# Minibinder substitutions against a Leptotrichia wadei RelE/StbE toxin

The binder covers a surface of loops and strands, rich in lysine and arginine, with exposed tyrosines and aliphatic side chains among the charges. The target is a RelE/StbE family addiction module toxin from Leptotrichia wadei, possibly a single domain of it.

Target sequence: MKYKVIIREKAEKQLNKLDNSIKLKIMRYIKQNLNETDNPKKFGKALRYNLKGFWRYQVENYRIIAKIEESELFILVVQINKRDKIYI

Starting binder, 94 residues: SKKKRRRRIVQLAKDIMEDISIYADEMDEDPKAAKKAELLLKFLEKKIKALGKSKKVKKLKKSFKKAKKAVKDKDVKETGKILEKMHDQVEALV

Folding the sequences together gives this model.
């Protein structure tokens, strides 16, 4: 059983705003560790309570937040953000 | 327009609340995550103040005070519960 990655529009826009160097590293991480995996939990941390069902993955100082849809074998990437994002 | 400005502030507040939830999930195990959640609450407060004064914003401010206490107490479950309520409250503003 192999999971397929789906990147939602918001996360895709976040990814496309990144410098090409880190964007490529994140895309490579997703391709190598999440897409077509049979074990999507292996490198992630499960979030708790109100975030149950979501998983966090890390590439350098960026976070990938994804929902694992076990019944449909999808990993829905919902957020890609720098850990120390500044709000104005 | 005023309507477009309000939608942008609401979206920023939602983005900040999502990040607070992520850091708060770790705050009982990681003092740096707790400190980041507290810092993000300061930014969230500024966005809430920018939404003006209304009955709905007053309810949001009451929930915000509870969220601050929950984060100070490192209560991960309560923080998550309050942030979900606040997300619904900011959605009701647009």
């Amino acid at each position: 059983m192999k999971y397929k990655v789906i990147i939602r529009e918001k996360a895709e826009k976040q990814l496309n705003k990144l410098d090409n160097s880190i964007k490529l590293k994140i895309m490579r991480y997703i391709k190598q560790n999440l897409n077509e995996t049979d074990n999507p939990k292996k490198f992630g941390k499960a979030l708790r309570y109100n975030l149950k069902g979501f998983w966090r993955y890390q590439v350098e100082n960026y976070r990938i937040i994804a929902k694992i849809e076990e019944s449909e074998l999808f990993i829905l990437v919902v957020q890609i953000n720098k850990r120390d994002k500044i709000y104005i | 327009s005023k309507k477009k400005r309000r939608r942008r502030i609401v979206q920023l507040a939602k983005d900040i609340m999502e990040d607070i939830s992520i850091y708060a999930d770790e705050m009982d195990e990681d003092p740096k995550a707790a400190k980041k959640a507290e810092l993000l609450l300061k930014f969230l407060e500024k966005k809430i103040k920018a939404l003006g004064k209304s009955k709905k914003v007053k309810k949001l401010k009451k929930s915000f005070k509870k969220a601050k206490k929950a984060v100070k107490d490192k209560d991960v479950k309560e923080t998550g519960k309050i942030l979900e309520k606040m997300h619904d409250q900011v959605e009701a503003l647009v």

All structures and changes in binding described here are computed, not measured.

The binder's first helix runs across target strand residues R56, R63 and I65, between the K45–L51 loop and the C-terminal R83–I88 loop. Binder helix 2 meets the C-terminal loop, and helix 4 meets target Y49 and N50. Substitutions are always in the binder, and each mutant is compared with the baseline, the best design so far.

## E18D and D25M

The E18D/D25M mutant is predicted to bind more weakly and is dropped. In helix 1, E18 forms a salt bridge with target K10, while D25 pairs with target R48, exchanges backbone hydrogen bonds with it and packs against target L47. The mutant cannot be placed reliably, so either the shorter acid or the methionine could be responsible.

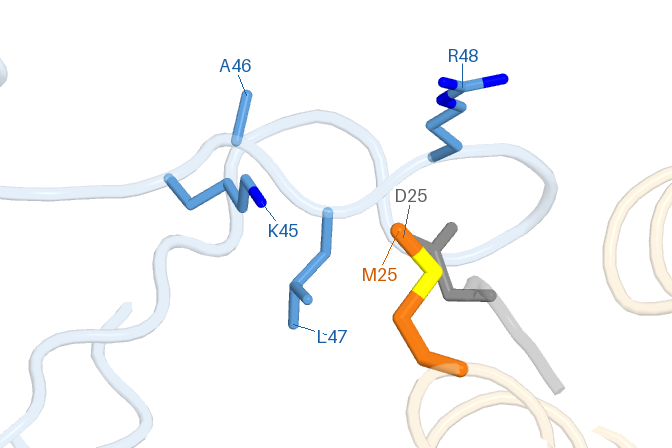
D25M beside target K45–R48, with the old side chain gray, the new one orange and target residues blue. Only one of the repeated predictions is pictured each time, with dashes for its possible hydrogen bonds; the text counts only contacts that most of the models share.

## D25N

For D25N alone, the predicted effect is negative, and the baseline stays. Asparagine keeps aspartate's shape but lacks the charge that pairs with target R48. That may matter in this particular background, though no dependable model of the complex confirms it.

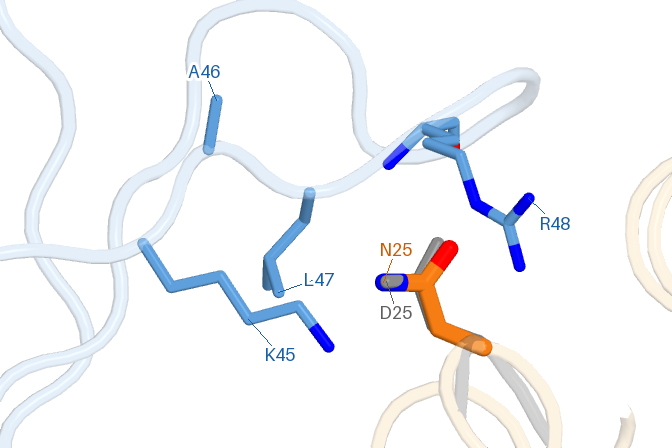
D25N laid onto the baseline pose, near target L47 and R48.

## D28T

D28T is inferior by the score and is not kept. D28, in the loop after helix 1, also forms a salt bridge with target R48. Neutral threonine cannot supply that pairing, a plausible cause, although the mutant's placement is uncertain.

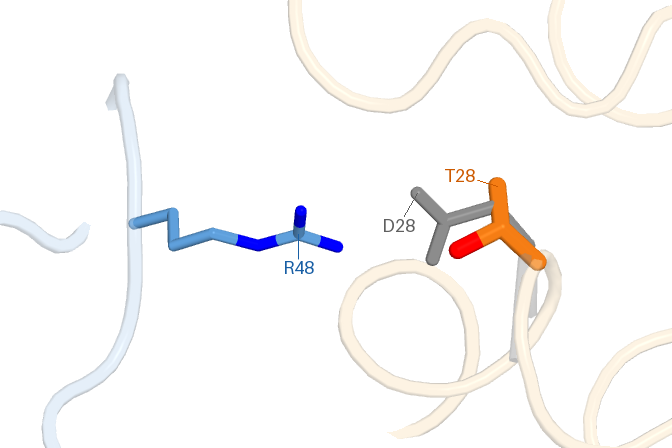
D28T overlaid on the baseline pose beside target R48.

## D19N

D19N is predicted to bind more tightly and becomes the baseline. In helix 1, the aspartate packs against and hydrogen-bonds to target Y87. Asparagine instead bonds to the Y87 backbone and to target Q79, perhaps because an amide can donate hydrogen bonds as well as accept them. Binder I16 shifts from target Y87 to I88, and binder E18 and S21 gain polar contacts with target R8 and N50, respectively.

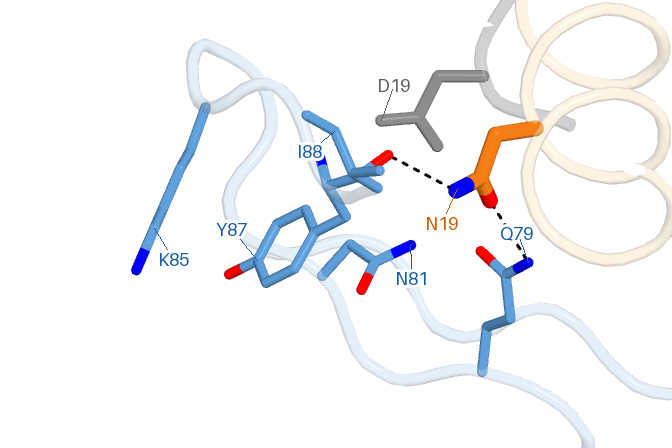
D19N with target Q79, Y87 and their neighbors.

## I22M and K36V

Together, I22M and K36V have a large negative predicted effect and are discarded. I22 in helix 1 packs against target I65, while K36 in helix 2 lies against target I86 and pairs with target D84. The mutant trades a branched side chain for a flexible one and removes a charge, but without a trustworthy structure neither can be singled out.

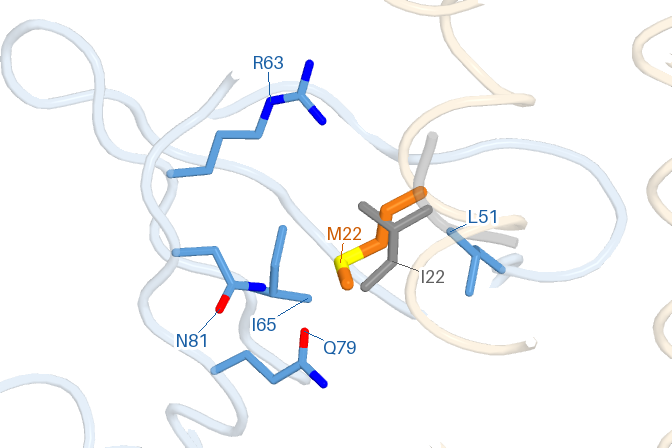
I22M among target L51, R63, I65 and Q79.

## G80L

G80L is predicted to bind more weakly, so glycine stays. This helix 4 glycine only grazes target N50, whereas leucine packs against target Y49 and L51 and makes a backbone hydrogen bond to N50. However, binder I16 loses target I88 and binder S21 loses its bond to N50, suggesting that the added bulk disturbs helix 1.

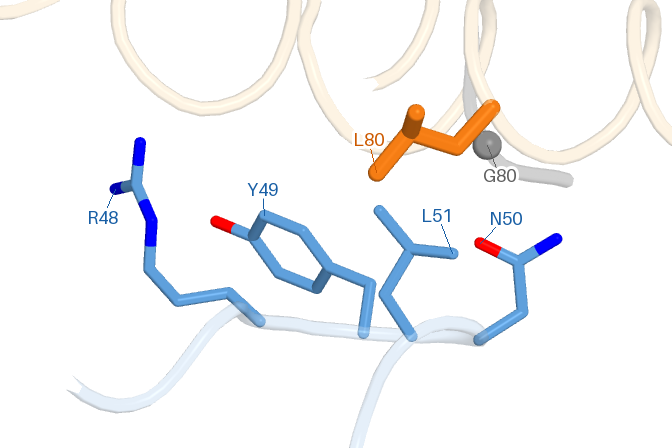
G80L beside target R48–L51.

## Y23W and D25N

The Y23W/D25N mutant is superior by the score, and both substitutions carry forward. In helix 1, tryptophan replaces tyrosine's hydrogen bond to the target K85 backbone with packing against target R63 and R83, whose long side chains suit a broad ring. N25 gives up the salt bridge to target R48 but keeps the backbone hydrogen bonds and packs against target L47, R48 and L51.

D25N alone was unfavorable earlier, so tryptophan may drive the gain. The baseline now also contains N19, however, and Y23W is not tested separately.

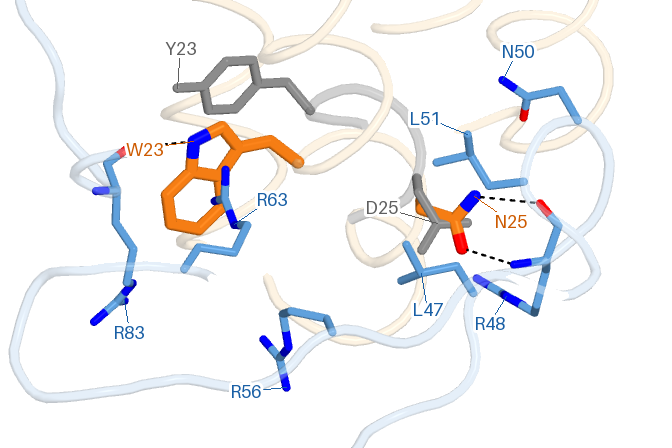
Y23W and D25N with target L47, R48, R63 and R83.

## E18I and N25T

E18I with N25T is predicted to bind far more weakly and is set aside. Isoleucine exchanges the salt bridge to target K10 for packing on target L51 and F54, while threonine retains only a glancing contact with target R48. The binder shifts, gaining polar contacts elsewhere but losing the D28 and E29 salt bridges and W23's packing on target R63. Losing the grip at position 25 probably contributes, though its effect is not isolated.

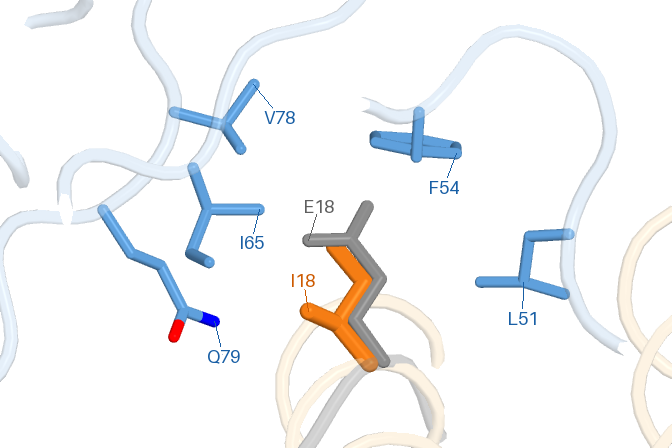
E18I near target L51 and F54, with the old binder laid onto the new pose.

## E26Q and D28Q

The predicted effect of E26Q with D28Q is strongly negative, and neither is retained. E26 in helix 1 pairs with target R56, and D28 with target R48. Both charges disappear, and no clear binding arrangement emerges. The earlier D28T result makes position 28 a suspect, without settling the role of position 26.

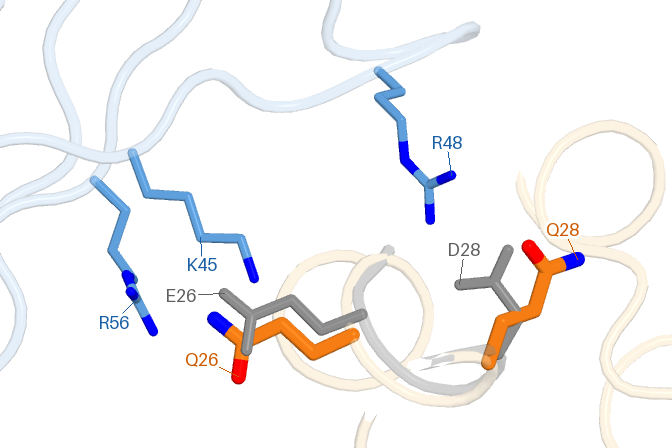
E26Q and D28Q superposed on the baseline pose with target K45, R48 and R56.

## I22E and K36R

I22E with K36R is far inferior by the score, leaving the baseline unchanged. K36 has only marginal contact with target D84 here, and arginine preserves its charge. Putting a carboxylate where I22 packs against nonpolar target I65 seems the likelier problem, but the complex is too uncertain to check.

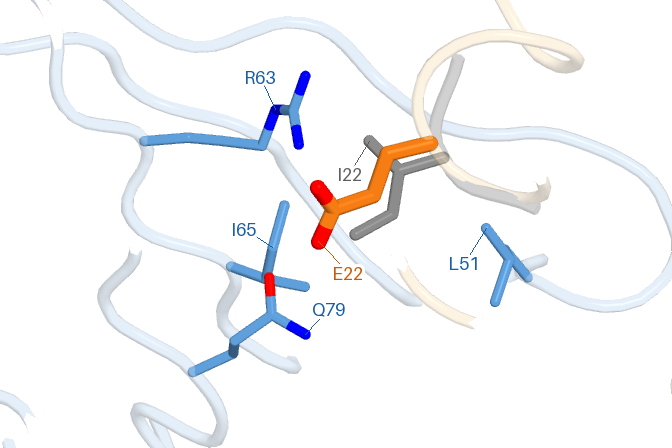
I22E laid onto the baseline pose near target L51, R63 and I65.

## N19V and F43Q

The N19V/F43Q mutant is predicted to bind much more weakly and is dropped. In this baseline, N19 only brushes target Y87, and F43 in helix 2 has no persistent target contact. The mutant has no reliable placement, and these sparse contacts do not explain so large a loss.

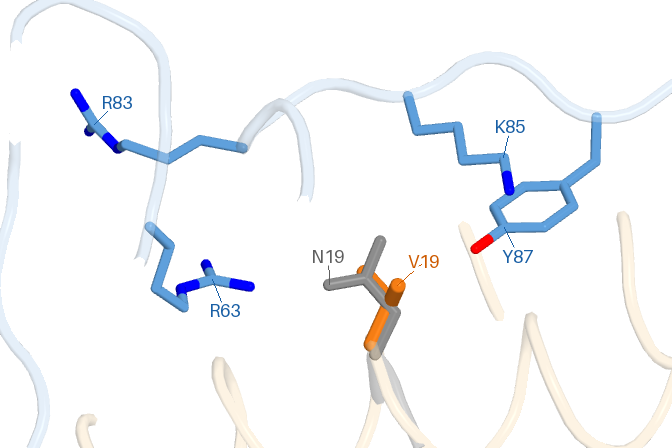
N19V overlaid on the baseline pose with target R63, R83, K85 and Y87.

## V76P and K77R

V76P with K77R has a positive predicted effect and gives the new baseline. Both helix 4 positions pack against target Y49 before and after. Elsewhere, binder N19 gains a hydrogen bond to target Y87, and binder E29 and K36 gain salt bridges to target R48 and D84, respectively. Proline and arginine can both lie against an aromatic ring and may seat the binder better, but their contributions are not separated.

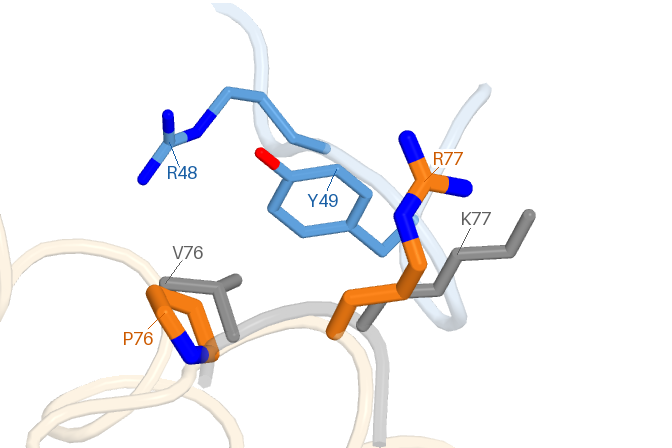
V76P and K77R beside target R48 and Y49.

## N25A

N25A is predicted to bind far more weakly, so asparagine stays. N25 packs against target L47 and R48 and shares backbone hydrogen bonds with R48. Alanine is small and has no polar side-chain group. Although the mutant's structure is unresolved, this single substitution suggests that the asparagine side chain helps anchor the loop.

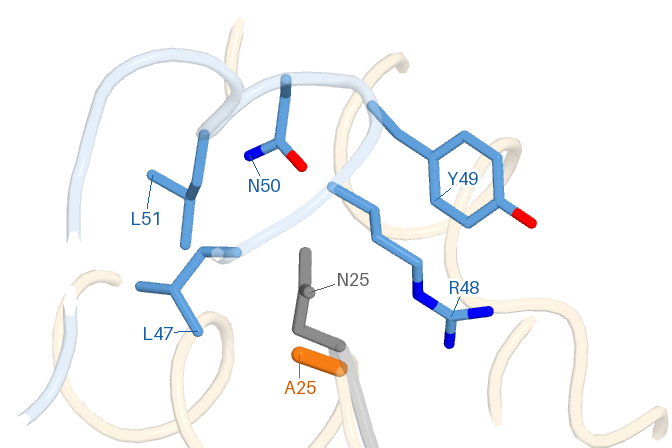
N25A placed on the baseline pose beside target L47–L51.

## E26D and K47W

E26D with K47W is inferior by the score and is not carried forward. Aspartate keeps the salt bridge to target R56 and adds another to target R63. In helix 2, however, K47's hydrogen bond to the target I88 backbone disappears, and tryptophan finds no lasting contact. Binder I16 also leaves target Y87, and polar contacts at binder positions 18 and 19 rearrange. A looser hold on the target's C-terminus may outweigh the added ion pair.

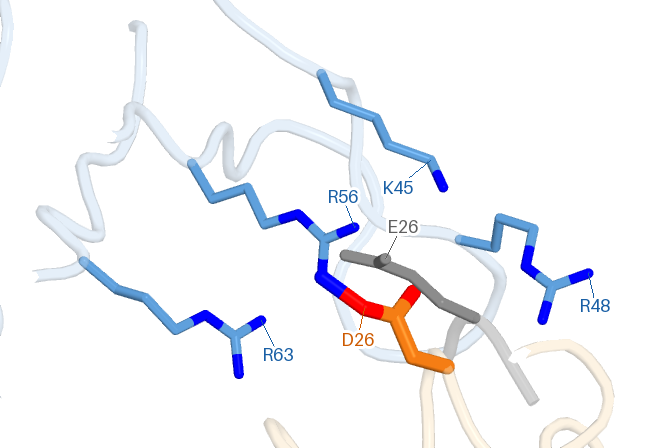
E26D with target K45, R48, R56 and R63.

## D15E and E26W

The D15E/E26W mutant is predicted to bind more tightly and becomes the baseline. In helix 1, D15 makes only slight contact with target K10 and Y87, whereas the longer glutamate pairs with target K85. W26 gives up the salt bridge to target R56, packs against target K45 and R48, and hydrogen-bonds to the target A46 backbone. Binder E29 also loses its salt bridges. Added reach and aromatic packing plausibly compensate, though either substitution could dominate.

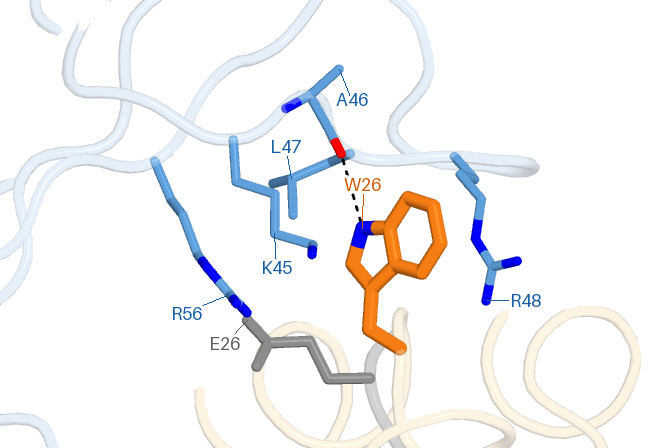
E26W with target K45–R48 and R56.

## K36A

For K36A, the predicted effect is large and negative, and lysine is retained. Alanine removes the helix 2 salt bridge to target D84 and leaves no convincing model of the complex. The lost pairing may contribute, but it comes and goes among earlier baselines, so it may not be the whole explanation.

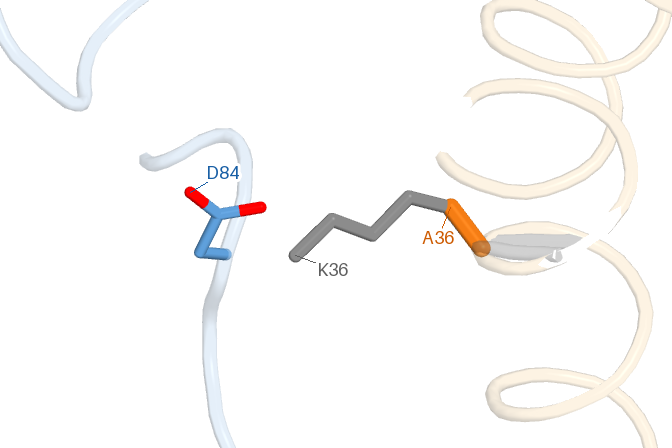
K36A superposed on the baseline pose beside target D84.

## Final design

The best design overall is the D15E/E26W mutant, which also carries D19N, Y23W, D25N, V76P and K77R. It is predicted to bind far more tightly than the start, with a confidently modelled interface.

Final sequence: SKKKRRRRIVQLAKEIMENISIWANWMDEDPKAAKKAELLLKFLEKKIKALGKSKKVKKLKKSFKKAKKAVKDKDPRETGKILEKMHDQVEALV

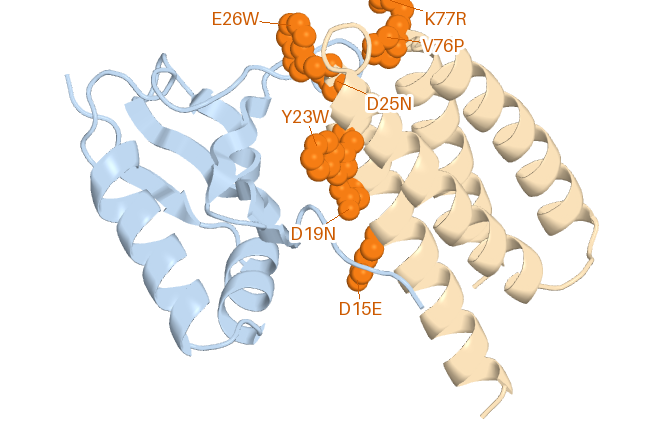
The final complex, with the target pale blue, the binder pale orange and side chains that differ from the start as orange spheres.

## What the target wants from a binder

At the target's K45–L51 loop, the predictions favor a compact polar residue at binder position 25, asparagine in the final context, and an acid at 28 facing target R48. Despite the basic surface, acids are not preferred everywhere. Asparagine is superior to aspartate at 19, and the favored pairs of substitutions put tryptophans at 23 and 26 against arginine and lysine side chains.

At the target's C-terminal loop, the favored design pairs binder E15 with target K85 and binder K36 with target D84. Binder I16, L40 and F43 pack around target Y87, and binder K47 holds the target I88 backbone. Nonpolar binder I22 covers target I65, while binder P76 and R77 rest on target Y49.

Single substitutions argue against alanine at 25 or 36, threonine at 28 and leucine at 80. Replacing binder E18, I22, F43 or K47 is also unfavorable in the predictions, but that evidence comes only from paired substitutions.